User: How does this starting design, a 94-residue minibinder, sit on its target, chloroplastic 30S ribosomal protein 3 from Isochrysidaceae?

Target: MYMSFRFKLVWRENLLGIAIDQIYGEHVVPLTNYYYWPRSDAWSQIRLELKAKNWISVTEQTFILNKTTEILNKLQASPKQNSIFDGSKMSDVEIIATL

Starting design: SKEKKEIEEALKSLFIKLLKYDASLAQLESILKNNGQSSNARVLVAKLQQKISSLLSQIPKLQDRFNKNKDGKKDYEEYKKEIKSLAKEIKEVI

The two are predicted to dock like this:
Amino acid sequence: MYMSFRFKLVWRENLLGIAIDQIYGEHVVPLTNYYYWPRSDAWSQIRLELKAKNWISVTEQTFILNKTTEILNKLQASPKQNSIFDGSKMSDVEIIATL
Amino acid sequence: SKEKKEIEEALKSLFIKLLKYDASLAQLESILKNNGQSSNARVLVAKLQQKISSLLSQIPKLQDRFNKNKDGKKDYEEYKKEIKSLAKEIKEVI
Repeated sequence: MYMSFRFKLVWRENLLGIAIDQIYGEHVVPLTNYYYWPRSDAWSQIRLELKAKNWISVTEQTFILNKTTEILNKLQASPKQNSIFDGSKMSDVEIIATL
Repeated sequence: SKEKKEIEEALKSLFIKLLKYDASLAQLESILKNNGQSSNARVLVAKLQQKISSLLSQIPKLQDRFNKNKDGKKDYEEYKKEIKSLAKEIKEVI
């Protein structure tokens, strides 16, 4: 069975909220809390939370963190091209990543 | 085989139950932190989180052992006993 993760991206008062769910078969279960960027270093907060979850392998943790970096880099590189920074018309964005 | 599928589904069921419990504990920890609850309650939640994380880590190890058992002599009854013991331990924690 392939391990899949759902990245949930939400806008809150000009902050990007990031949370990850674990997808296992037909079940989707929250894996991390929401962390709000750039008010906090969401990458480091996600890394710390994943470190405590012993069933998530080092390979899976690295995959999740690399995907988080990718998301943040894309948003920093092209903020005007991404409508998710428009706080008045923000919609939730979900990204499915499969290892 | 039918027995192989039963073992696979039993391990999956236990893993999902523990995942949901972990998510519930994380939500509870967040609520306690945001409400300024005493350190005693948060310490108890942290201890439960550690126990659940340990149990969760055991299931992939058992799945891997089961999937790599090609000797044919470690029969499905032994695995069923291990799963039953693990389920009992989980019930005592939850």

Reply: All structures and outcomes here are model predictions, so experiments might show something different.

On the binder's first helix, K12, F15 and I16 gather around target Y24, and I16 also meets target H27. Binder L19 lies against target Q22 and V29, and binder A23 against target P30. These target residues all belong to strands.

In a target loop, W55 touches binder F15, L19, D22 and L56, while K53 forms a salt bridge with binder D22. From the binder's second helix, S53 hydrogen-bonds to target A52 and N54, S57 rests against target N54, and Q63 hydrogen-bonds to target Y24.

User: Taking that design as the incumbent, rate S30N: helps, hurts, or neutral?

Reply: Neutral, by prediction. On the binder's first helix, S30 has no lasting contact, whereas asparagine reaches target N33. Binder K20 also picks up target V29. These additions bring no clear benefit, and the incumbent stays.

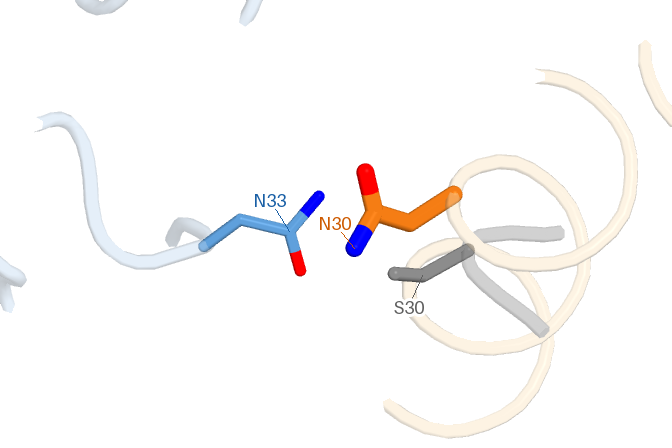
Binder mutation S30N is shown with target N33, with the old side chain gray, the new one orange and the target blue. Throughout, dashed lines are the polar contacts of just the one model drawn; the text goes by what most predictions agree on, which may be fewer bonds.

User: Does the F15L candidate gain or lose affinity compared with the incumbent?

Reply: It loses a great deal of predicted affinity and is dropped. Leucine keeps target Y24 but misses W55. Binder L19 also loses target Q22, and binder S53 its bonds to the target backbone. The phenylalanine ring probably seats the helices by spanning both target aromatics.

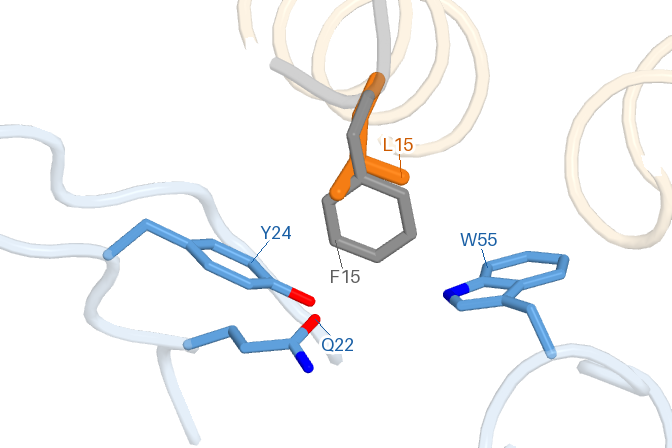
F15L is shown with target Q22, Y24 and W55.

User: Tell me plainly whether D22I helps or harms binding.

Reply: It harms predicted binding severely, so aspartate stays. Isoleucine still touches target W55 but has no charge to pair with target K53. Binder A23 leaves target P30 and binder S53 loses its hold on the target backbone, although binder K20 gains a hydrogen bond to target H27. The lost salt bridge is the likeliest cause.

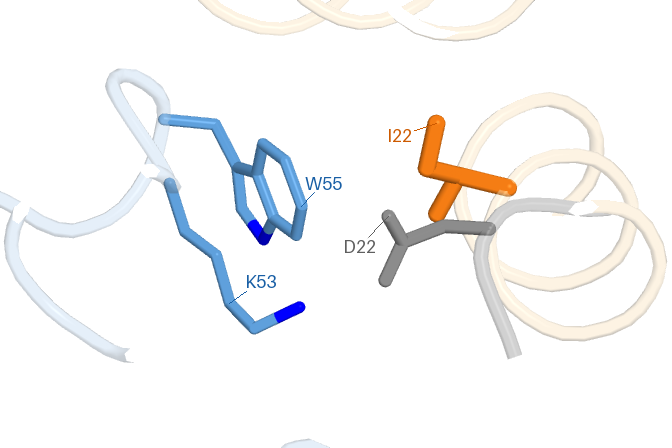
D22I is shown with target K53 and W55.

User: Is L19E with A26H a gain-of-affinity pair?

Reply: No, predicted affinity falls sharply, and neither is kept. In the incumbent, L19 nestles among target Q22, V29 and W55, while A26, further along the first helix, only grazes target N33. The candidate cannot be placed reliably, so its contacts are unknown. A charge in that largely nonpolar patch could be costly, but the histidine may share the blame.

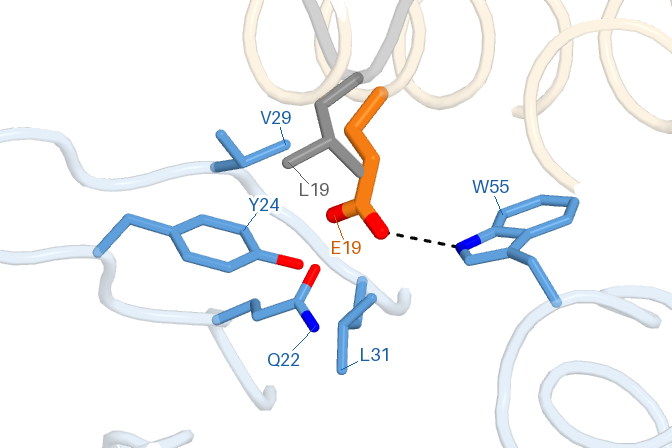
L19E is shown with target Q22, Y24, V29, L31 and W55.

User: In what direction, if any, would F15R move binding?

Reply: Downward, in the prediction, so the incumbent holds. Arginine lies against target Y24 and adds a hydrogen bond to it, but gives up target W55. Binder L19 and S53 suffer the same losses as with F15L. The new bond apparently cannot replace the aromatic bridge.

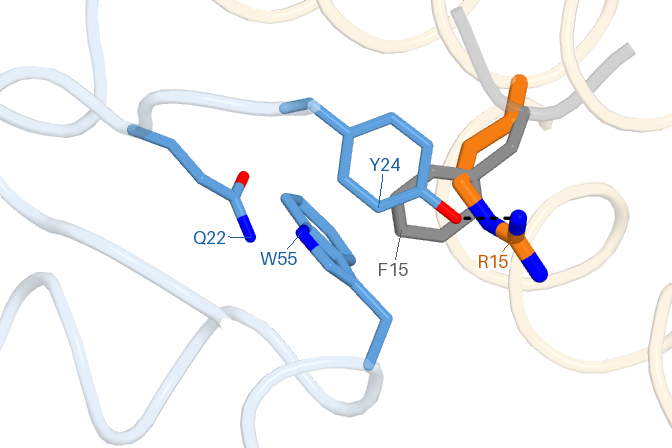
F15R is shown with target Q22, Y24 and W55.

User: In the computational model, does N67E tighten or loosen the complex?

Reply: It tightens the modelled complex, and this candidate becomes the incumbent. Neither asparagine nor glutamate at this second-helix position keeps in touch with the target, so contacts do not explain the gain. Longer-range electrostatics or glutamate's greater preference for helices might contribute.

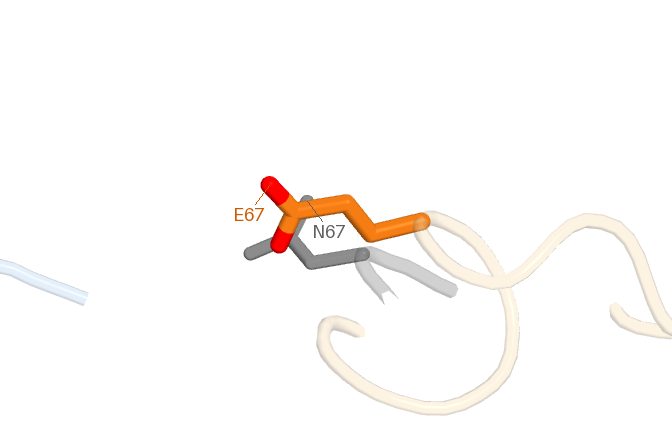
N67E is shown with no target residue near enough to draw.

User: How would you rate S53H with P60Y: helpful, harmful, or neutral?

Reply: Very harmful to predicted binding, and both are discarded. Binder S53 hydrogen-bonds to the backbone of target A52 and N54 and to the N54 side chain; of these bonds, histidine retains only the one to A52. Along the same helix, binder P60 touches target M1, whereas tyrosine merely brushes target W55 and S57. Either larger side chain may fit poorly, and their effects cannot be separated.

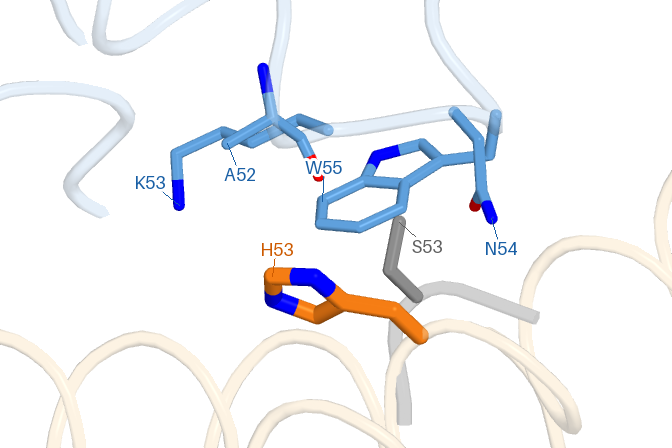
S53H is shown with target A52, K53, N54 and W55.

User: Explain whether S57G gains or loses affinity against the incumbent.

Reply: Neither; predicted affinity is roughly conserved, and serine stays. Binder S57 rests on target N54, while glycine only skims N54 and W55. Binder S53 also slips off target W55. These contacts seem to contribute little.

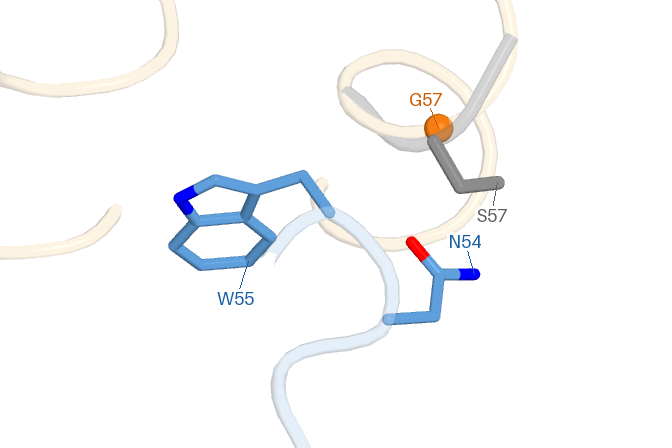
Binder S57G is shown with target N54 and W55.

User: Plainly, does A23Q help or harm?

Reply: It harms modelled binding greatly and is rejected. Binder A23 sets its methyl group against target P30, and with glutamine no dependable arrangement emerges. The helix probably passes too close to the strand here for a long polar side chain.

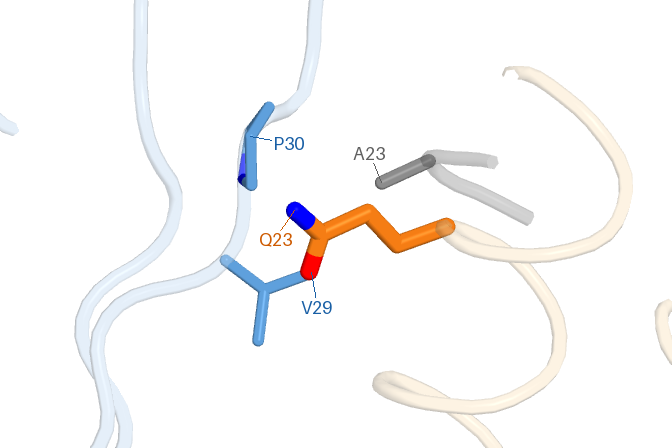
A23Q is shown with target V29 and P30.

User: Does L19V with A26Y count as a gain of affinity?

Reply: No, it greatly reduces predicted affinity, leaving the incumbent in place. Binder L19 reaches target Q22, V29 and W55, and binder A26 lies at the fringe of target N33 and E49, but the candidate's placement is uncertain. Valine may be too short, tyrosine too bulky, or both.

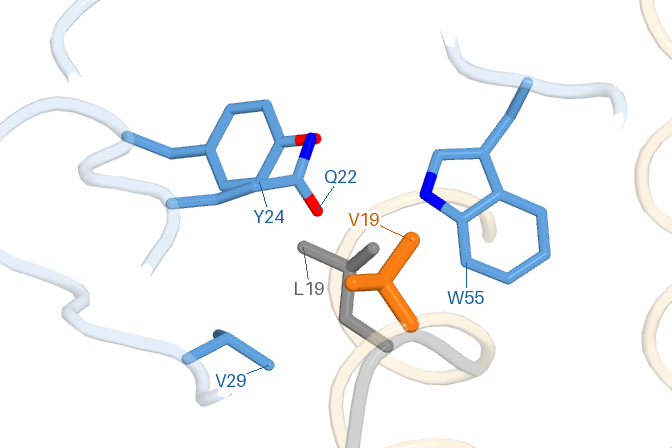
L19V is shown with target Q22, Y24, V29 and W55.

User: Which way, if any, would A26M with Q27S move binding?

Reply: Upward, by prediction, and both join N67E in the incumbent. Where alanine hardly reaches target N33 and E49, methionine lies along target P30, L31, T32 and N33. Binder position 27 has no persistent contact before or after. A flexible nonpolar chain filling unused space is the likelier explanation, though neither mutation is tested alone.

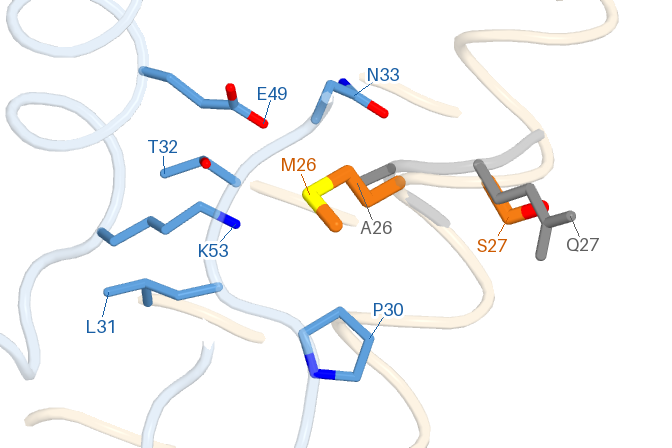
A26M and Q27S are shown with target P30, L31, T32, N33, E49 and K53.

User: Does F15W tighten or loosen the modelled complex?

Reply: It loosens the modelled complex, so phenylalanine remains. Binder F15 now touches target M3, Y24 and W55, and so does tryptophan, leaving no lost contact to blame. Taken with leucine and arginine, this suggests a site suited to phenylalanine's particular size and shape.

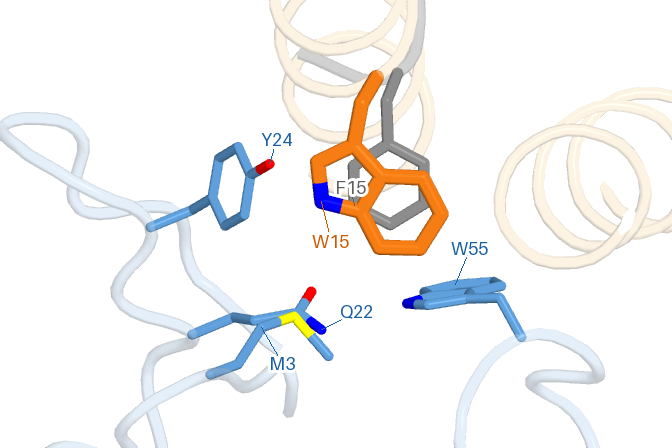
F15W is shown with target M3, Q22, Y24 and W55.

User: Rate I16V: does it help, hurt, or neither?

Reply: It is predicted to be neutral and is not adopted. Valine preserves the contacts with target Y24 and H27, while binder F15 and P60 pick up target M1. Both side chains are branched and nonpolar, and isoleucine's extra carbon appears dispensable.

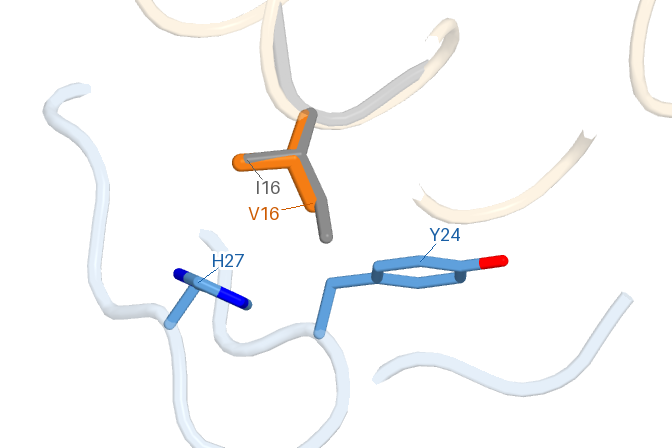
I16V is shown with target Y24 and H27.

User: Does the candidate with S54L and Q63L gain or lose affinity?

Reply: Neither; computed affinity is about level, and the incumbent stands. Binder position 54, on the second helix, only grazes target N54 either way. Q63L trades a hydrogen bond to target Y24 for nonpolar contact with target M1, which binder F15 and P60 also reach. The changes may offset one another, or each may matter little.

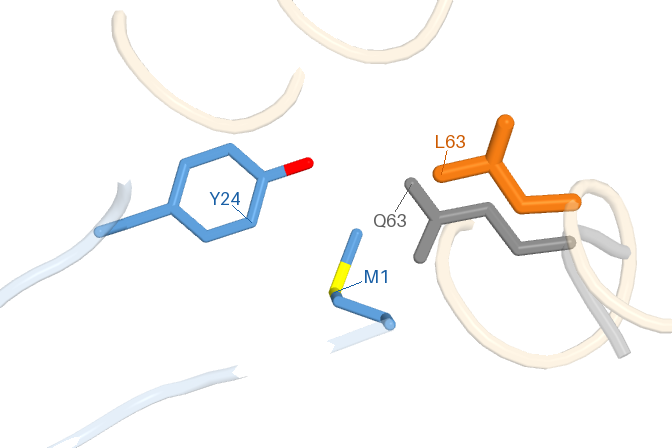
Q63L is shown with target M1 and Y24.

User: Tell me plainly whether L56Y helps or harms.

Reply: It harms predicted binding and is set aside. Leucine touches target W55, and tyrosine adds target N54. The binder's S53 side chain loses its bonds to N54 and its contact with W55, while the S53 backbone and binder S57 bond to N54 instead. The larger, more polar ring may sit awkwardly against this loop.

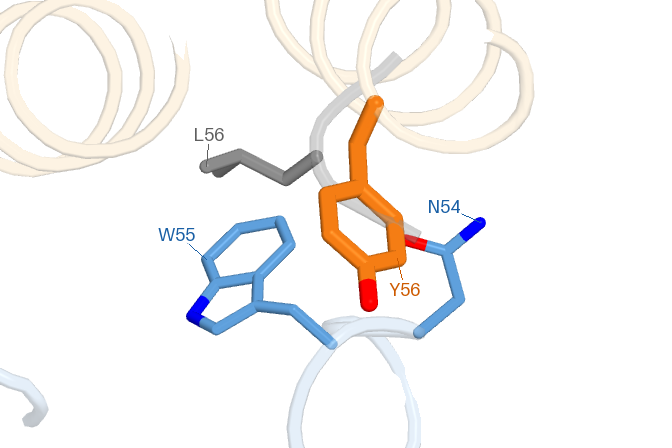
L56Y is shown with target N54 and W55.

User: Is L56I a gain-of-affinity mutation?

Reply: Yes, predicted affinity improves, making this the incumbent. Like leucine, isoleucine rests on target W55. Binder S53 exchanges its side-chain bonds to target A52 and N54 for a bond from its own backbone to N54. A similar exchange accompanies L56Y, so it does not readily explain the gain. Isoleucine's compact branching may simply fit the tryptophan better.

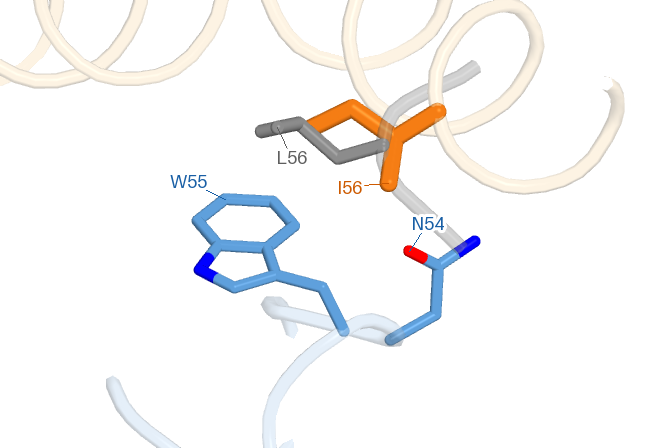
L56I is shown with target N54 and W55.

User: Which design comes out best overall?

Reply: The one carrying A26M, Q27S, L56I and N67E: SKEKKEIEEALKSLFIKLLKYDASLMSLESILKNNGQSSNARVLVAKLQQKISSLISQIPKLQDRFEKNKDGKKDYEEYKKEIKSLAKEIKEVI

It is predicted to bind far better than the starting design, and its interface is modelled with confidence.

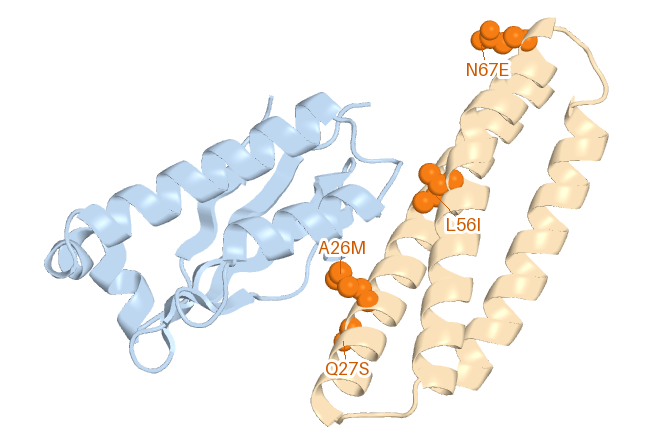
The whole final complex is shown with the target pale blue, the binder pale orange and the side chains that differ from the start as orange spheres.

User: What does this target want from a binder?

Reply: The predictions favor closely fitted nonpolar side chains over the target's strand residues and W55. On the binder, that means phenylalanine at 15 spanning target Y24 and W55, isoleucine or valine at 16, and isoleucine at 56. Leucine at 19 and methionine at 26 also look well suited, although that evidence comes from paired mutations.

They also favor aspartate at binder position 22 to pair with target K53, a small alanine at 23 against target P30, and glutamate at 67 for reasons the contacts leave open. Serine is the safer choice at binder position 53, while 30, 54, 57 and 63 tolerate the changes tried.

The predictions argue against replacing binder F15, removing the salt bridge, or adding bulk at 23 or 56, and more tentatively against charging or shortening the side chain at 19.